Substitutions in a nanobody against an L7ae-like ribosomal protein

The target is the 50S ribosomal protein L7ae-like protein from Bacillota, possibly just one domain of it: MYKKNMDKEKLEQMLNTSSKVVGSKQVLKGISDSTVRCVIVASDADAQIKKRIVAQAKAYGVEIVYVASKKRLGESAGVEVSAAAVGIVEAKA

The starting nanobody (VHH) is: QVQLVESGGGLVQAGGSLRLSCAASGFTNSDYVAAWYRQAPGKEREWVAAIDDDGGGTKYADSVKGRFTISRDNAKNTVYLQMNSLKPEDTAVYYCYVVKDDTYWGQGTQVTVSA

Structure prediction before any mutation:
């Protein structure tokens, strides 16, 4: 089974038009308290971290989107470090 | 060994009610998130509801809001789905899903709602 990663341009469009939380702890919290509507997960993230985030997203019915790398995800989310996951919040500008 | 066993399914007329149970065994505590999924014939599994580990936080799919209530009894390690005002489109196999250190699925219980 092949998982399709979101391309860089679409990723940046999504991140630029939405509020977000960055990092696995904030993403897990946001999934459980319903502030996160979609989770973006880096395919090269640590397997245990990915498993935990994906499992919680499935439990709360939150959409999961994959991107190729932690480095790209961190850069696109506006941080100078790698990010395993980013949560898209439903808040507006 | 962790096991999830669903029960409480059956045949019911539209407008009726059923309460599903998911008995969780093999856990050392109740520190897990639980959810219900359902799968109608020819369709993919669909998320229905979720409940956090202490029971204070619940979330529902739009299609079941106001009709279904998820709850839990941590002393019994059991998760419930109270289904009211049932419609034929609620007909499906209902699965319990639990997340702790790992993920677990039950075998499912059939719910059939006749017109």
């Amino acid at each position: 089974m092949y998982k399709k990663n979101m391309d860089k341009e679409k990723l940046e469009q999504m991140l630029n038009t939405s509020s977000k939380v960055v990092g696995s702890k904030q993403v897990l919290k946001g999934i459980s308290d319903s502030t996160v509507r979609c989770v973006i997960v880096a395919s090269d993230a640590d397997a245990q971290i990915k498993k935990r985030i994906v499992a919680q997203a499935k439990a709360y019915g939150v959409e999961i989107v994959y991107v190729a790398s932690k480095k790209r995800l961190g850069e696109s989310a506006g941080v100078e470090v790698s990010a395993a996951a980013v949560g898209i919040v439903e808040a507006k500008a | 060994q962790v096991q999830l066993v669903e029960s409480g399914g059956g045949l019911v007329q539209a407008g009726g009610s059923l309460r599903l149970s998911c008995a969780a065994s093999g856990f050392t505590n109740s520190d897990y998130v639980a959810a219900w999924y359902r799968q109608a014939p020819g369709k993919e599994r669909e998320w229905v509801a979720a409940i956090d580990d202490d029971g204070g936080g619940t979330k529902y799919a739009d299609s079941v809001k106001g009709r279904f209530t998820i709850s839990r009894d941590n002393a019994k390690n059991t998760v419930y789905l109270q289904m009211n005002s049932l419609k034929p489109e609620d007909t499906a196999v209902y699965y319990c899903y639990v997340v702790k250190d790992d993920t677990y699925w039950g075998q499912g219980t059939q719910v059939t709602v006749s017109a």

All structures and binding outcomes here are computed predictions, with no measured affinities behind them. Numbering runs sequentially along each chain, without an antibody scheme.

The nanobody sits against the end of a target helix. Its V33, A50 and framework W47 surround target Y60, A35 meets target A59, and V99 and T103 rest on target A55. Binder Y97, Y37, W47 and K59 hydrogen-bond to the target backbone at A55, K58, A59 and Y60 respectively, while D102 forms a salt bridge with target K51. This design is the first lead, and each round substitutes binder residues in the current lead.

1. V33N, I51T and Y97R go in together. V33 in CDR1 touches target Y60, I51 in CDR2 has no stable contact, and Y97 in CDR3 lies against target K58 and A59. The variant is predicted to bind far worse, and no reliable complex emerges. Polar replacements may spoil the packing, and arginine may repel target K58, but the effects cannot be separated.

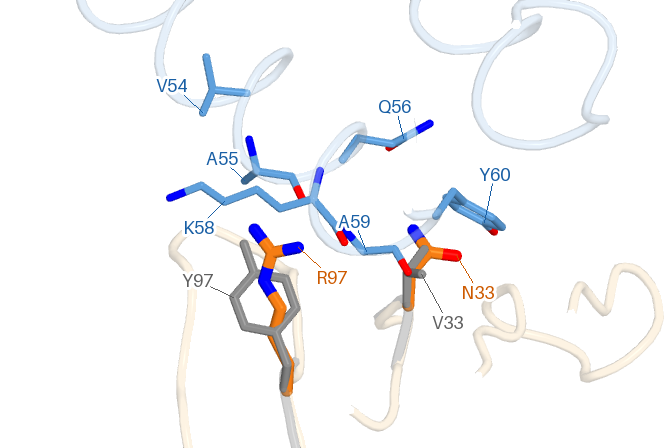
Y97R and V33N are overlaid on the earlier pose near target A55, K58, A59 and Y60, with old side chains gray, new ones orange and target residues blue. Throughout, dashed lines are the polar contacts of just the one model drawn; only those that persist from model to model count as bonds in the text.

2. This round combines D52Y, V99P and T103S. D52 in CDR2 grazes target Y60, and both CDR3 residues contact target A55. The result is a large predicted loss, with no convincing placement. Proline removes a backbone NH and could distort CDR3, though the bulky tyrosine may also contribute.

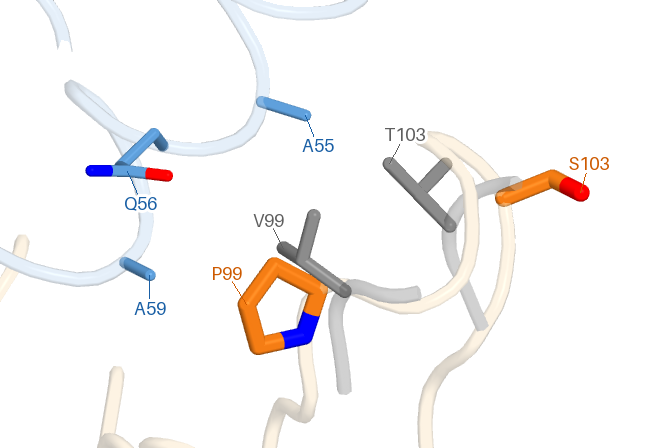
V99P and T103S appear with target A55, Q56 and A59.

3. D52L alone replaces the aspartate that brushes target Y60. It ranks about level, so the lead stays. L52 packs against target S32 and Y60, and Y60 gains backbone hydrogen bonds with binder L52 and G57, plus packing from K59. Binder Y97 loses its bond to target A55. These changes may offset each other; added contacts need not mean a better design.

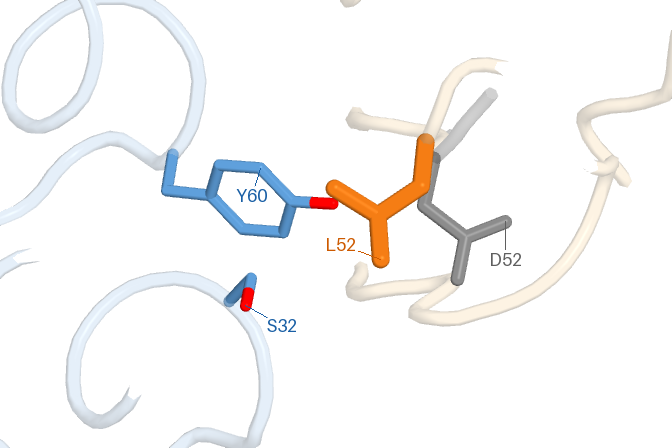
D52L is shown beside target S32 and Y60.

4. A35G removes the CDR1 methyl group that meets target A59. The design ranks far lower and cannot be placed with confidence. That methyl probably fills a snug space, and glycine may also loosen the binder's strand.

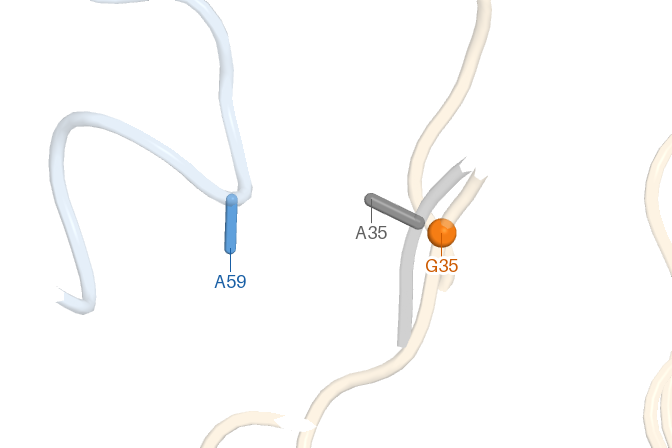
A35G is overlaid on the earlier pose beside target A59.

5. G57K adds a long, positive side chain at a CDR2 position with no consistent target contact. It is predicted to bind better and becomes the current lead. K57 lightly touches target S32 and D33, and binder K59 now packs against target Y60. Attraction to the acidic D33 is a plausible reason, although the contact is marginal.

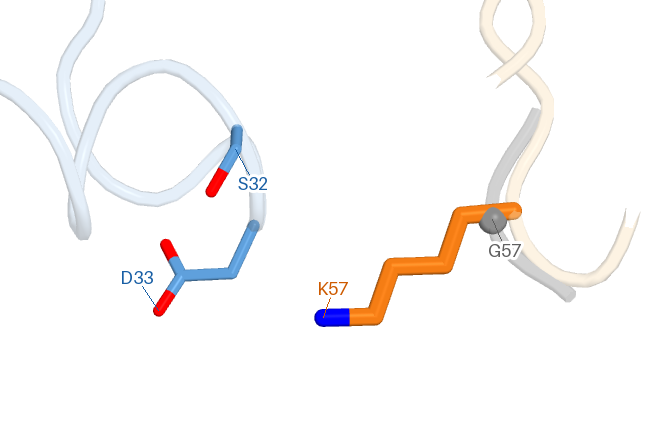
G57K appears with target S32 and D33.

6. D102N neutralizes the CDR3 partner of target K51. The ranking hardly moves, and the lead is kept. N102 only skims that lysine, and binder K59 stops packing against target Y60. The salt bridge seems to add little, perhaps because water competes for both charges.

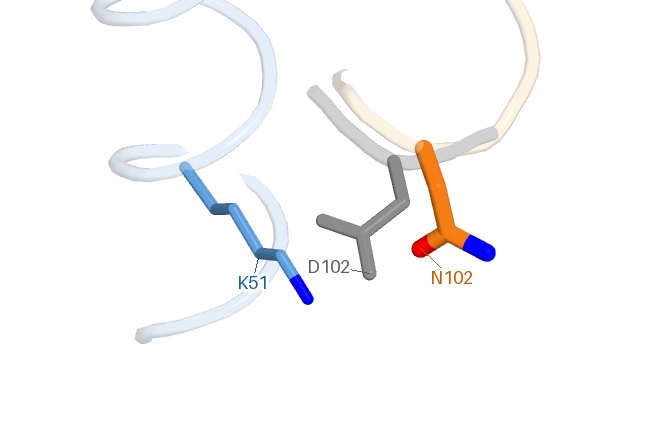
D102N is drawn with target K51.

7. V33A shortens a side chain resting on target Y60. This is a predicted loss, so valine stays. A33 still reaches the ring, but binder K59 no longer packs there. Since that packing also vanishes harmlessly in round 6, alanine's smaller nonpolar surface is the likelier cause.

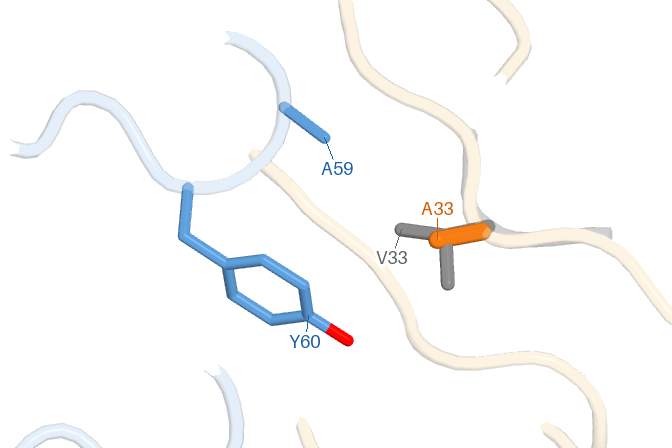
V33A is shown with target A59 and Y60.

8. V33I enlarges the same valine beside target Y60. Predicted binding is essentially unchanged, and the substitution is not adopted. I33 additionally reaches target Q56, and binder K100 gains a backbone hydrogen bond with target R52. There appears to be room for the extra carbon, but little reward.

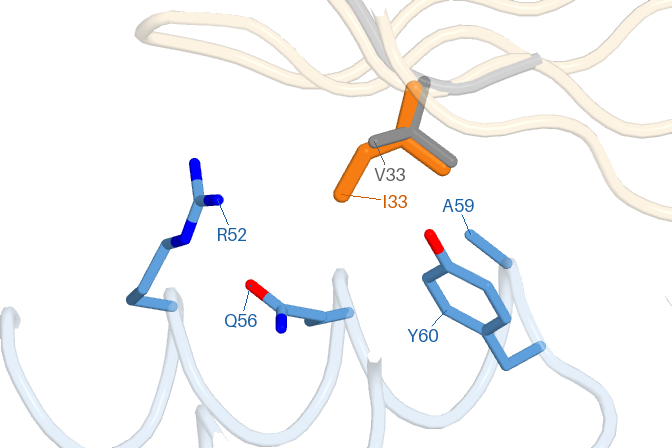
V33I appears among target R52, Q56, A59 and Y60.

9. T103S takes a methyl from the threonine lying on target A55. The variant roughly ties with the lead, which stands. S103 makes only glancing contact, and binder K59 loses its packing against target Y60. Close contact from position 103 looks dispensable.

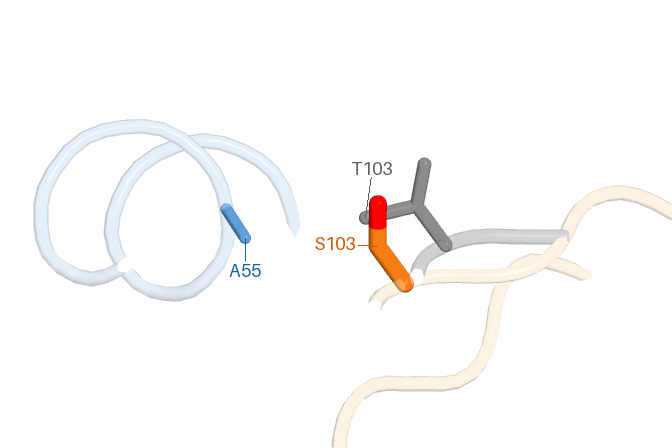
T103S is drawn beside target A55.

10. V33S, A50I and D102I alter two neighbors of target Y60 and the partner of target K51. Predicted binding is far worse, with no dependable pose. Serine offers less nonpolar surface, and isoleucine at CDR2 position 50 may crowd the ring. Given round 6, the missing salt bridge alone is an unlikely explanation.

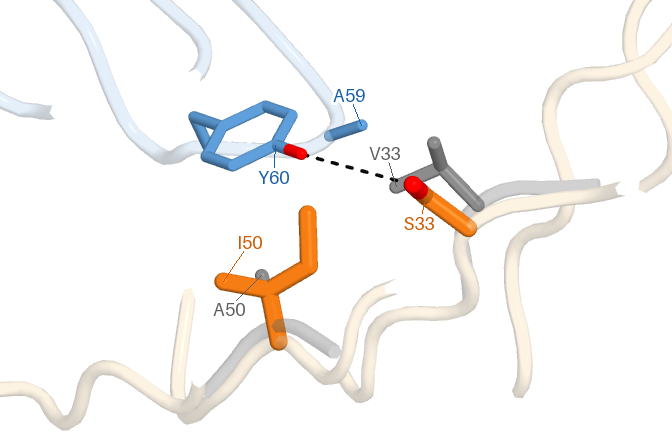
A50I and V33S are shown with target A59 and Y60.

11. D102G deletes the side chain paired with target K51. It ranks about the same, and the lead keeps aspartate. G102 makes no lasting target contact, again suggesting that this charge pair is optional.

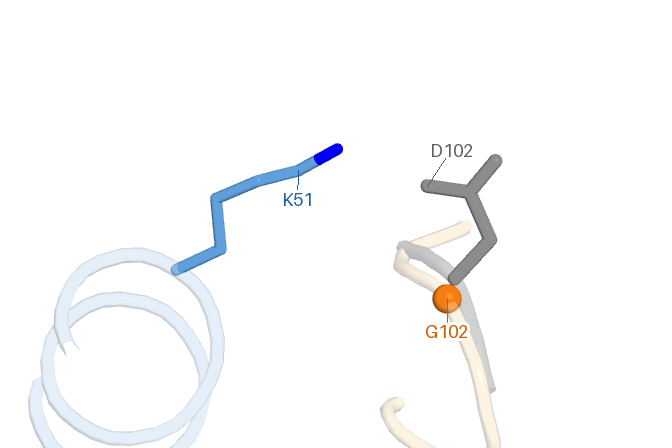
D102G appears with target K51.

12. Y97W enlarges the aromatic residue that contacts target K58 and A59 and bonds to the backbone of A55. A large predicted loss follows, leaving the pose uncertain. The indole may be too wide, and it cannot reproduce the geometry of tyrosine's hydroxyl.

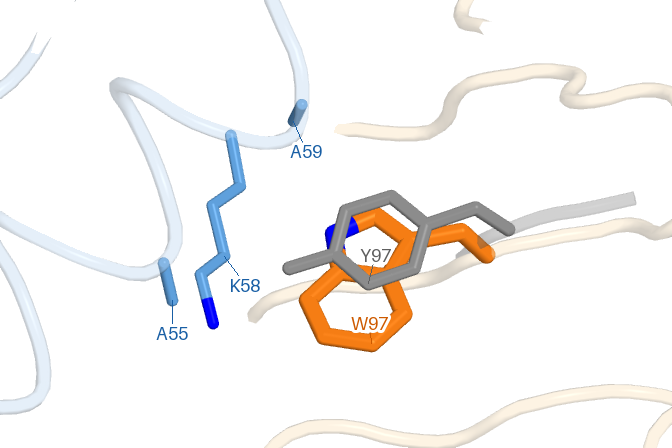
Y97W is drawn with target A55, K58 and A59.

13. Y97S swaps that same ring, along target A55, K58 and A59, for a short hydroxyl-bearing side chain. It ranks far lower and yields no trustworthy complex. Serine probably cannot span the gap or supply the packing. Together with tryptophan, this suggests a need for tyrosine's particular size and shape.

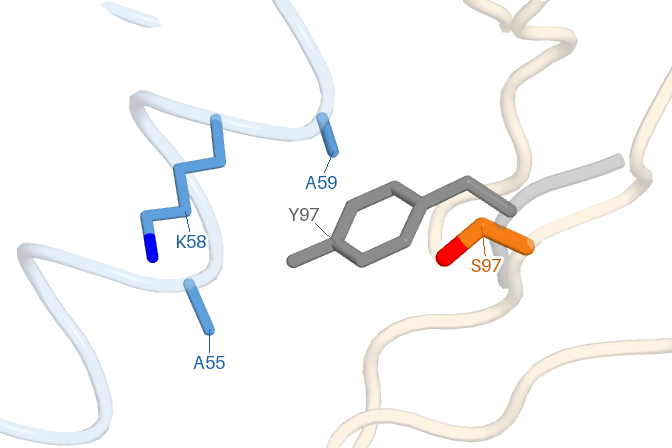
Y97S is shown near target A55, K58 and A59.

14. V33I comes with K59S and V99I. V33 touches target Y60 and V99 touches target A55, while K59 in CDR2 packs against target S34 and Y60 and bonds to the latter's backbone. The combination is predicted to bind far worse. I33 adds target Q56 and I99 adds target R52 and Q56, but S59 loses the hydrogen bond and scarcely reaches its neighbors. V33I is neutral alone, so suspicion falls on the shortened residue 59, crowding at 99, or both.

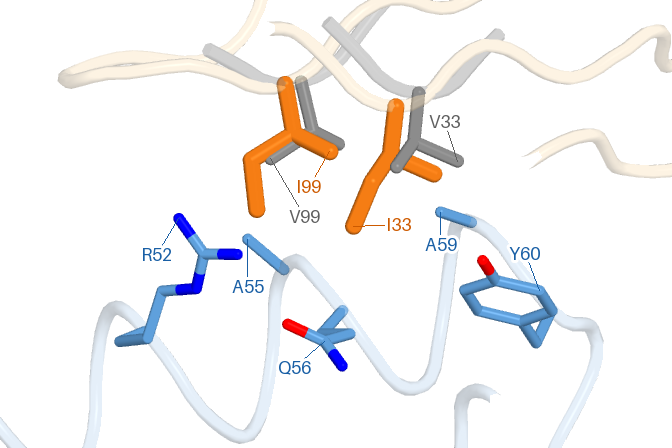
V99I and V33I appear with target R52, A55, Q56, A59 and Y60.

15. V33I comes with D53P and T103S. V33 and T103 contact target Y60 and A55 respectively, while D53 in CDR2 has no regular partner. The variant ranks higher and becomes the current lead. I33 spans target Q56, A59 and Y60, P53 brushes Y60, and S103 grazes A55, while binder K59 gives up its packing against Y60. V33I and T103S are each neutral alone, so proline may help by stiffening CDR2, but it is never tried alone and the gain belongs to the combination.

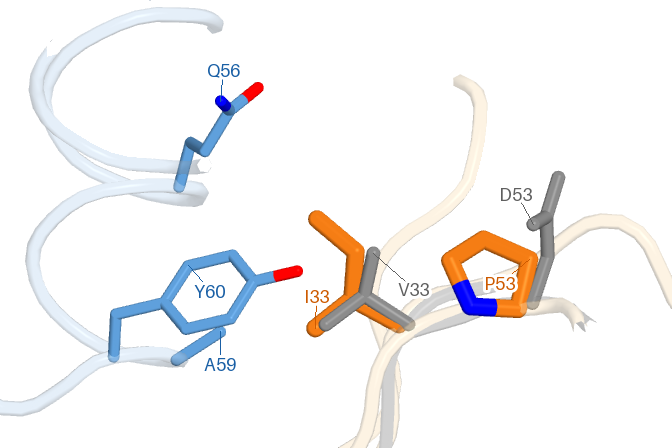
V33I and D53P are drawn with target Q56, A59 and Y60.

16. I33L, D102Y and S103N go in together. I33 covers target Q56, A59 and Y60, D102 pairs with target K51, and S103 just reaches target A55. The predicted loss is large, and the lead stands. L33 loses Q56 and Y102 has no stable contact, although N103 packs against A55. Leucine's different branching or tyrosine's bulk could be responsible; the contacts do not settle it.

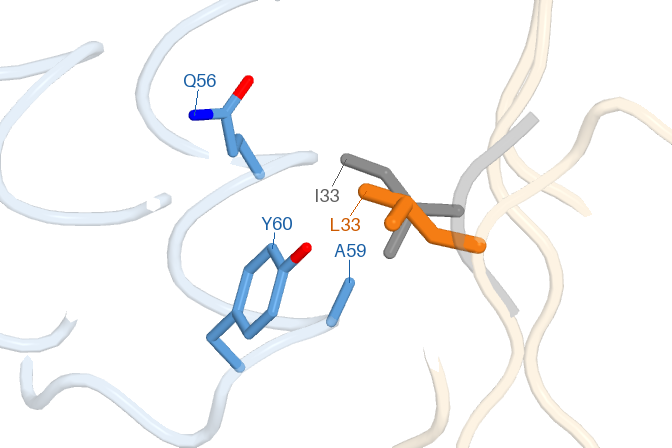
I33L is shown with target Q56, A59 and Y60.

The best design comes from round 15 and carries V33I, D53P, G57K and T103S. It ranks far above the start, with a moderately confident predicted interface: QVQLVESGGGLVQAGGSLRLSCAASGFTNSDYIAAWYRQAPGKEREWVAAIDPDGGKTKYADSVKGRFTISRDNAKNTVYLQMNSLKPEDTAVYYCYVVKDDSYWGQGTQVTVSA

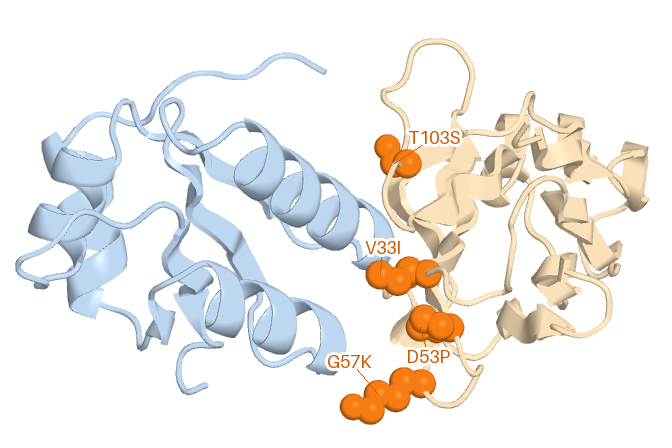
The final complex shows the target in pale blue and the binder in pale orange, with side chains changed from the start as orange spheres.

For this target, the predictions favor a close fit around its helix end, from A55 to G61. On the binder, that means valine or isoleucine at 33, alanine at 35 and tyrosine at 97. Y37, W47 and K59 supply hydrogen bonds to the target backbone, though the first two are never varied. Keeping A50, K59 and V99 looks prudent, on the evidence of combined substitutions only. Lysine at 57 near target D33 is favored, as is proline at 53 alongside I33 and S103. Position 52 tolerates leucine, 102 asparagine or glycine, and 103 serine. The predictions argue against shrinking 33 or 35, making 97 larger or much smaller, and counting on extra contacts alone to improve binding.